How does a small helical protein grip a surface where greasy side chains lie among charged ones? That was the problem posed by this site on a fungal ester cyclase, which combined a sheet of mixed chemistry, a short helix and a proline-rich tail. Every structure and outcome here came from a model's prediction and rating of the interface, not from measurement.

The target was: MRDRMARFIEFINTGDETIGKEVVSESAIFHVPFGSEPLKGLGGYMQILGMMRSAYPDIQWSLEETVVEKDTIVARFNISGTHQGEFFGFPASGRQVRSRAMNIYRFADGKIVEERGLPDIFGMMVQIGAIPVPGPQ

The starting minibinder, 80 residues long, was: GKEEIREEAKKLLLKALRLMKRMVESEKRKFEKSEMKPSKKLEDAAFDTVFEWMSESVMEYFKPELTDEELQKAYEEVRN

In silico complex, binder last:
């Protein structure tokens, strides 16, 4: 499963659909964090990547840690990118963003069949200046 | 004045931390209803880690107005 995760990271960092077909089940369910409707299959994941790259064209994911339990991987990521497009209604700030996510993947037959992610969304929003907090600047 | 800014900062900090706790707990309940079933220990560690990350981000931005002790006290109040 760890080499399947490494291949998946290559897929999400390149957008290469050939790699995506190797590691993503056509029946896969991708839950949108803090959202309502899951997306399905490789096409669903490509849609997620498209949304992220519209805001962060240079976005990259770095796999930092995995814990494997049976058919499940809990994966900790670093995420980096430059805020160059609209993100959650906030215009591009030009700021560099470094954030983190904890994603949970379920595998079947060597392919991802389910993902639920938990990004540090508040940390991202603060870094781009989208959340005003009391205090100096 | 400055004391009014500090009191408003404390109120906003607690509101933000409570909102984040509710958001993370809501996601955890959805996860627990799914087919994705790691051990309870691993599940708890994952969700607690994310809450800690978000809380650190919030507390850092309140740091100019509040002391480390005030920040940690608010965090512990909400975490429990």
């Amino acid at each position: 499963m760890r080499d399947r995760m490494a291949r998946f990271i290559e897929f999400i960092n390149t957008g290469d659909e050939t790699i995506g077909k190797e590691v993503v089940s056509e029946s896969a369910i991708f839950h949108v964090p803090f959202g309502s409707e899951p997306l399905k299959g490789l096409g669903g994941y490509m849609q997620i990547l498209g949304m992220m790259r519209s805001a962060y064209p240079d976005i990259q994911w770095s796999l930092e840690e995995t814990v494997v339990e049976k058919d499940t991987i809990v994966a900790r990521f670093n995420i980096s990118g430059t805020h160059q497009g609209e993100f959650f209604g906030f215009p591009a700030s030009g700021r560099q963003v470094r954030s983190r996510a904890m994603n949970i993947y379920r595998f079947a037959d060597g392919k991802i069949v389910e993902e639920r992610g938990l990004p540090d969304i508040f940390g991202m929003m603060v870094q781009i200046g989208a959340i005003p907090v009391p205090g100096p600047q | 004045g400055k004391e009014e800014i500090r009191e408003e900062a404390k109120k906003l900090l607690l509101k933000a931390l409570r909102l984040m706790k509710r958001m993370v707990e809501s996601e955890k309940r959805k996860f627990e209803k799914s087919e994705m079933k790691p051990s309870k220990k691993l599940e708890d560690a994952a969700f607690d880690t994310v809450f800690e990350w978000m809380s650190e981000s919030v507390m850092e931005y309140f740091k100019p107005e509040l002391t480390d002790e005030e920040l940690q006290k608010a965090y512990e109040e909400v975490r429990n």

The binder met the target with two helices and the loop between them. Each mutant was made from the best design so far, the incumbent, and compared with it.

## Mutant 1: S34N

S34N altered a binder loop serine that only grazed the target's E114. The mutant underperformed in silico and was dropped. It could not be placed reliably on the target, so its contacts offered no explanation.

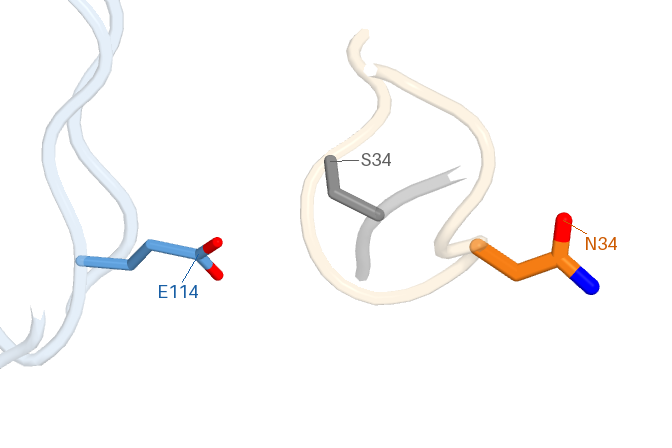
S34N is laid onto the earlier pose near target E114, with the old side chain gray, the new orange and target residues blue. Dashes in these pictures mark polar contacts in a single prediction; some don't hold up in repeat predictions, and the text doesn't count them.

## Mutant 2: E35S

Next door, E35S shortened a glutamate that brushed the target's R106 and E114. This mutant ran about level with the incumbent and was not kept. The serine hydrogen-bonded to both residues, but perhaps such bonds gained little over those available from water.

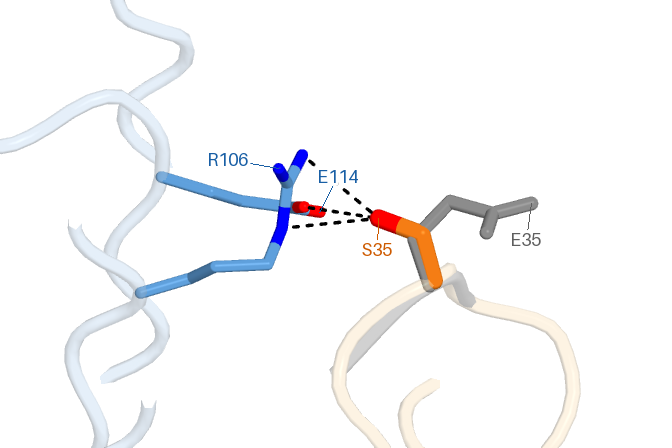
E35S appears beside target R106 and E114.

## Mutant 3: V58M

In helix 2, V58M replaced a valine resting against the target's F122. The prediction hardly moved, and valine stayed. Methionine met the same ring, as did the binder's M23, suggesting that either hydrophobic residue served at position 58.

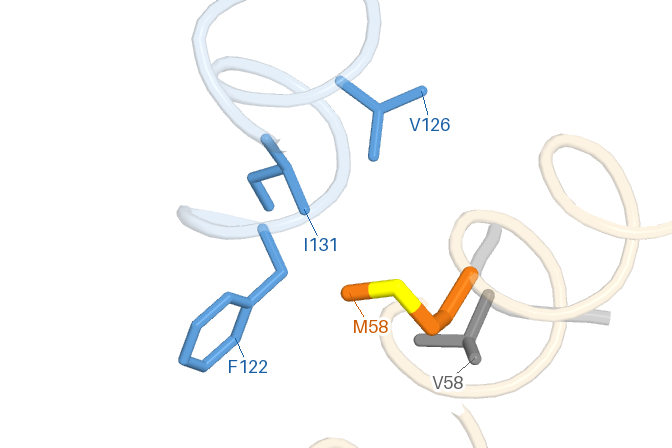
V58M is shown with target F122, V126 and I131.

## Mutant 4: M20I

M20I changed a methionine that reached the target's F122 from helix 1. The mutant outperformed the incumbent in silico and took its place. Isoleucine kept that contact, the binder's L19 and M23 joined it, and binder M54 reached target I121. The stiffer, branched side chain probably helped organize a hydrophobic cluster around the ring.

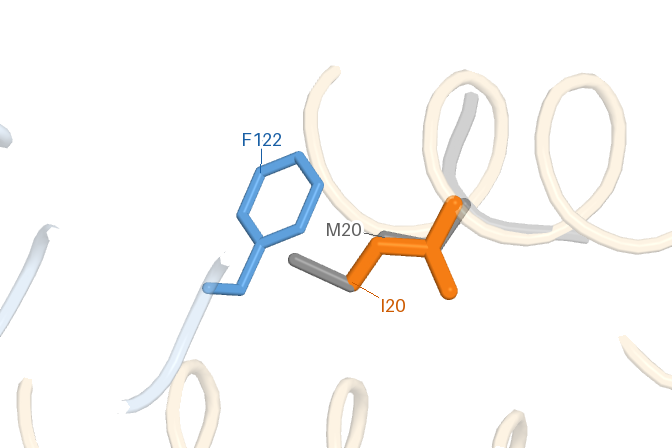
M20I is drawn with target F122.

## Mutant 5: W53E

W53E put an acid in place of a helix 2 tryptophan that lay across the target's R76, R100, A101, M102 and D120. The result was roughly a tie, and tryptophan remained. Glutamate formed a salt bridge with R76 and leaned on R100, while the pose shifted, bringing binder L42 and A45 into new contacts with the sheet. These gains may have offset the lost aromatic surface.

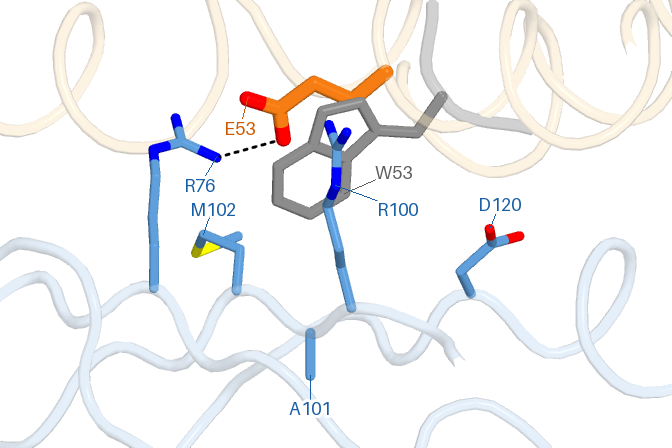
W53E is seen among target R76, R100, A101, M102 and D120.

## Mutant 6: I20L

I20L exchanged the helix 1 isoleucine on target F122 for its isomer. In silico it underperformed by a wide margin, so isoleucine stayed. Leucine found no consistent partner, and the binder's L19 and M23 also let go of F122. Since methionine and isoleucine both reached the ring, shape apparently mattered beyond hydrophobicity.

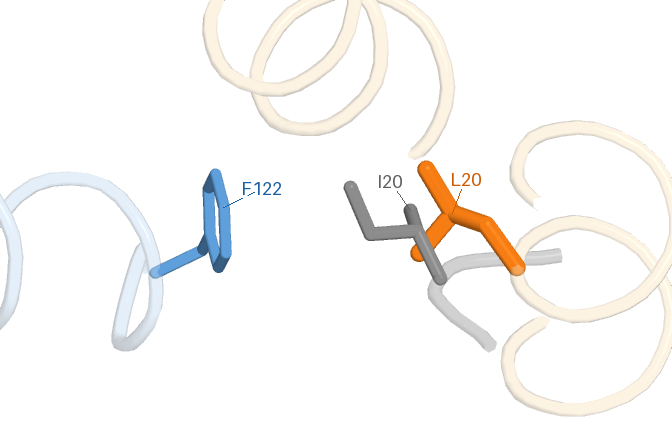
I20L appears with target F122.

## Mutant 7: E27P

E27P removed a helix 1 glutamate that touched the target's F34 and L118, hydrogen-bonded to the F34 backbone and formed a salt bridge with R116. The mutant underperformed severely in silico and was discarded. No dependable pose emerged. Proline lacks an amide hydrogen and tends to kink helices, so a distorted backbone was a plausible cause.

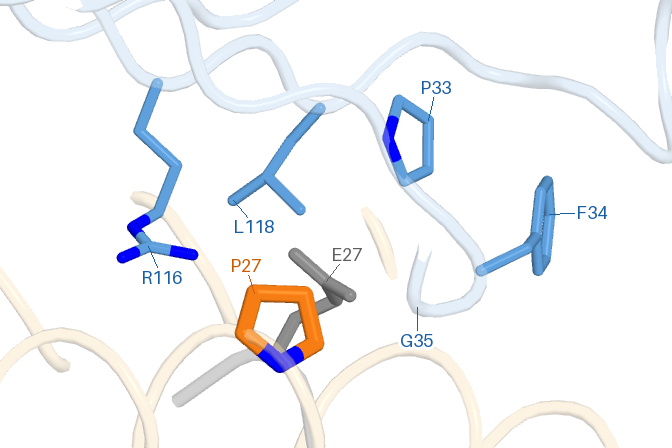
E27P is shown with target P33, F34, G35, R116 and L118.

## Mutant 8: E65F

Late in helix 2, E65F replaced a glutamate that skimmed P134, G135 and P136 in the target's tail. Outperforming in silico, this mutant became the incumbent. Phenylalanine settled on P134, and the binder's I5 and E8 gained tail contacts too. Aromatic rings stack well against proline, which likely helped hold the tail beside both helices.

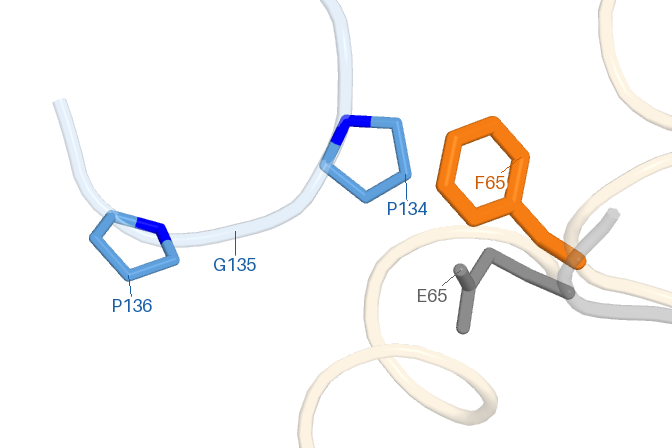
E65F is drawn beside target P134, G135 and P136.

## Mutant 9: S57T

S57T added a methyl group to a helix 2 serine that hydrogen-bonded to the target's D120. It underperformed heavily in silico, and serine was retained. The bond survived, but the binder's I5, E8 and Y61 lost contacts with target P134, G135 and I131, respectively. The branch may have nudged the helix enough to loosen the tail.

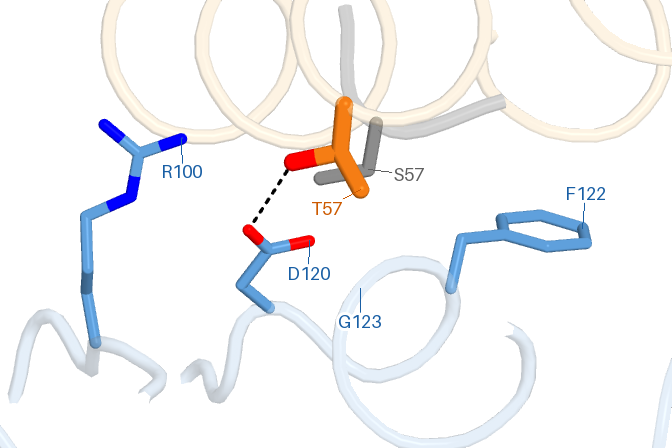
S57T sits among target R100, D120, F122 and G123.

## Mutant 10: F31W and S57K

F31W enlarged a helix 1 ring lying on the target's I104 and R116, while S57K replaced the serine bonded to target D120. Together they greatly underperformed the incumbent in silico, and neither was kept. Tryptophan held the same partners. Lysine lost the D120 bond, touched target G123 and brought its positive charge near target R100, and binder E27 lost its salt bridge. Repulsion was a reasonable suspect, but neither mutation was tested alone.

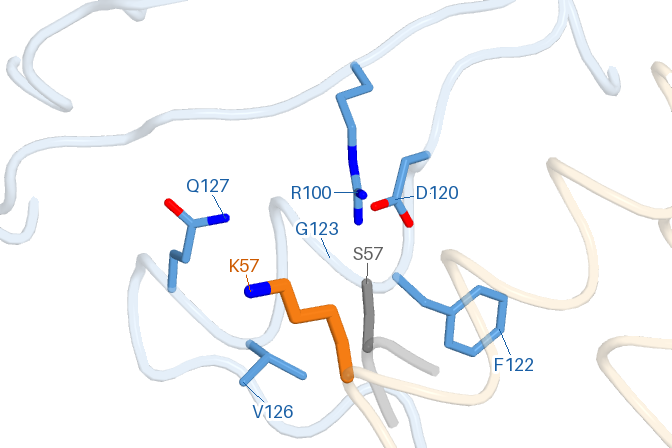
S57K is shown with target R100, D120, F122, G123, V126 and Q127.

## Mutant 11: P38L

Back in the loop, P38L changed a proline that scarcely reached the target's E69 and T72. This mutant outperformed in silico, and the mutation was carried forward. Leucine spread over target T72, V74 and I104, probably covering a largely nonpolar patch of sheet that proline had left open.

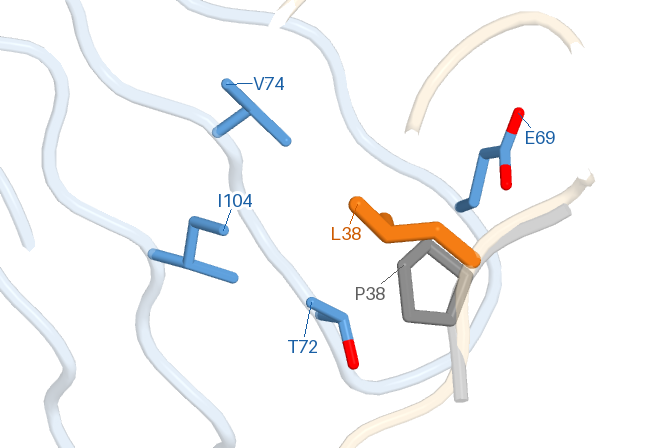
P38L appears with target E69, T72, V74 and I104.

## Mutant 12: F31D

F31D swapped the helix 1 ring on target I104 and R116 for a short acid. The mutant underperformed in silico and was set aside. Aspartate made only glancing contact with R116. Although hydrogen bonds appeared elsewhere, binder E27 lost its salt bridge and binder F47 left target L118. An opposite charge near arginine was apparently no substitute for broad nonpolar contact.

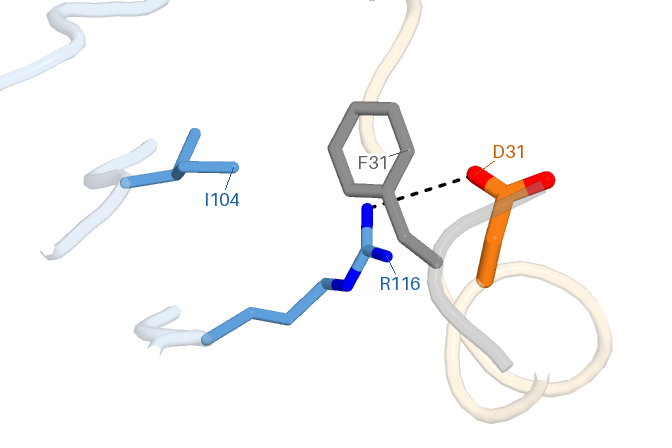
F31D is drawn with target I104 and R116.

## Mutant 13: A46V and M54N

In helix 2, A46V enlarged an alanine just within reach of the target's V74 and M102, and M54N replaced a methionine against target F34, D120 and F122. The pair outperformed in silico, and both entered the incumbent. Valine fitted against V74 and M102. Asparagine still touched D120 and F122, and hydrogen-bonded to the target backbone at P119, I121 and F122. Better filling and newly satisfied backbone groups could each have helped, but this mutant could not separate them.

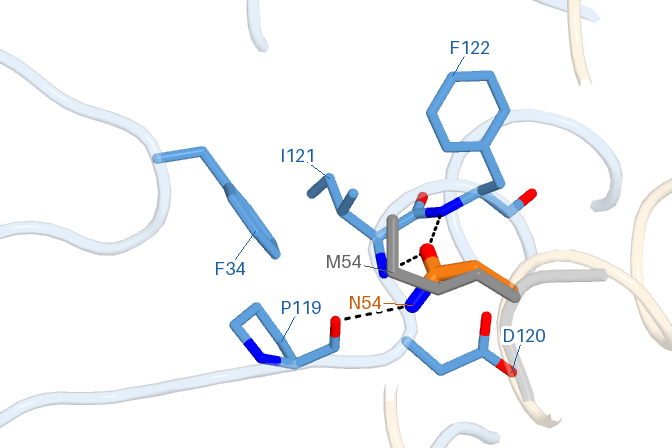
M54N is seen among target F34, P119, D120, I121 and F122.

## Mutant 14: E27A

E27A trimmed the helix 1 glutamate that engaged the target's F34, R116 and L118. The mutant about matched the incumbent, which stayed. Alanine still touched F34 but gave up the hydrogen bond and salt bridge. Those bonds therefore seemed dispensable, supporting the idea that proline's earlier cost lay in the backbone.

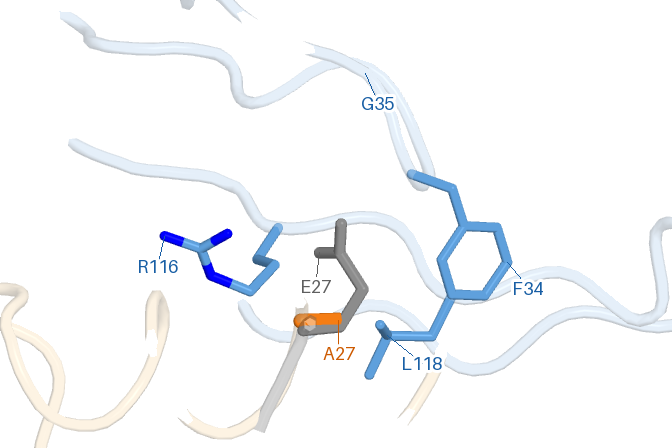
E27A is shown beside target F34, G35, R116 and L118.

## Mutant 15: S57W

S57W put a bulky ring in place of the helix 2 serine bonded to target D120. It underperformed in silico and was not adopted. Tryptophan also bonded to D120 and added contacts with target F122, G123, V126 and Q127, yet binder I5 and E8 lost tail contacts. Local gains seemingly came at a distant cost. Size alone could not explain this position, since the smaller threonine had suffered a larger setback.

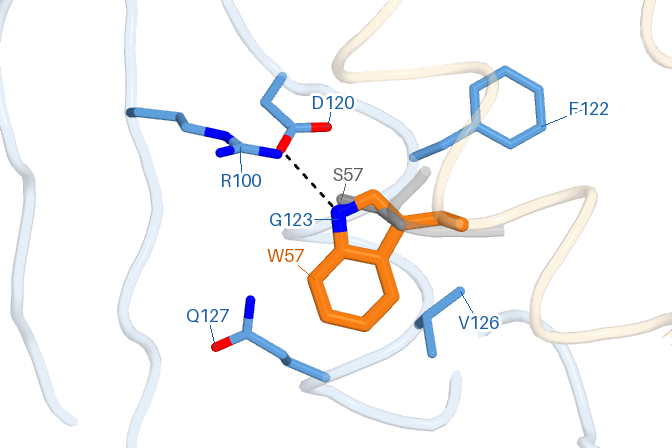
S57W appears among target R100, D120, F122, G123, V126 and Q127.

## Mutant 16: N54L

N54L replaced the helix 2 asparagine bonded to the backbone of target P119, I121 and F122 with a nonpolar residue of similar size. Against the incumbent it underperformed in silico, so asparagine remained. Leucine touched target D120 and F122 but could not make those bonds, and binder I5 and E8 again lost tail contacts. This suggested that the amide contributed more than bulk.

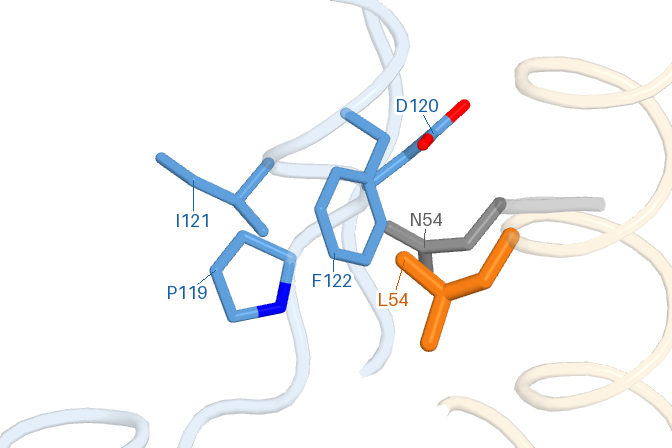
N54L is drawn with target P119, D120, I121 and F122.

## The design and its target

The best design was mutant 13, carrying M20I, P38L, A46V, M54N and E65F. It far outperformed the starting binder in silico, and its interface was predicted with confidence.

Its sequence was: GKEEIREEAKKLLLKALRLIKRMVESEKRKFEKSEMKLSKKLEDAVFDTVFEWNSESVMEYFKPFLTDEELQKAYEEVRN

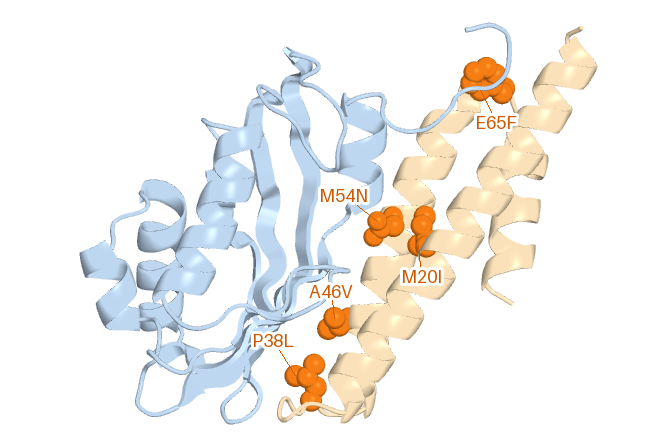
The whole final complex shows the target in pale blue and the binder in pale orange, with side chains that differ from the start as orange spheres.

So what did this target want? The predictions favored well-fitted nonpolar side chains in three regions. Around target F122, they favored isoleucine at binder position 20, flanked by L19, M23 and V58. On the sheet, they favored an aromatic ring at binder position 31 and leucine at 38, with valine at 46 a possible contributor. At the tail, they favored phenylalanine at binder position 65 against target P134.

Polar groups were favored at binder positions 54 and 57: an asparagine to meet the target's backbone and a serine to meet its D120. The binder's E27, E35, W53 and V58 each tolerated a substitute, and extra contacts alone guaranteed nothing. On the binder, the predictions argued against leucine at 20 or 54, proline at 27, aspartate at 31, asparagine at 34, and a branched, bulky or possibly positive side chain at 57.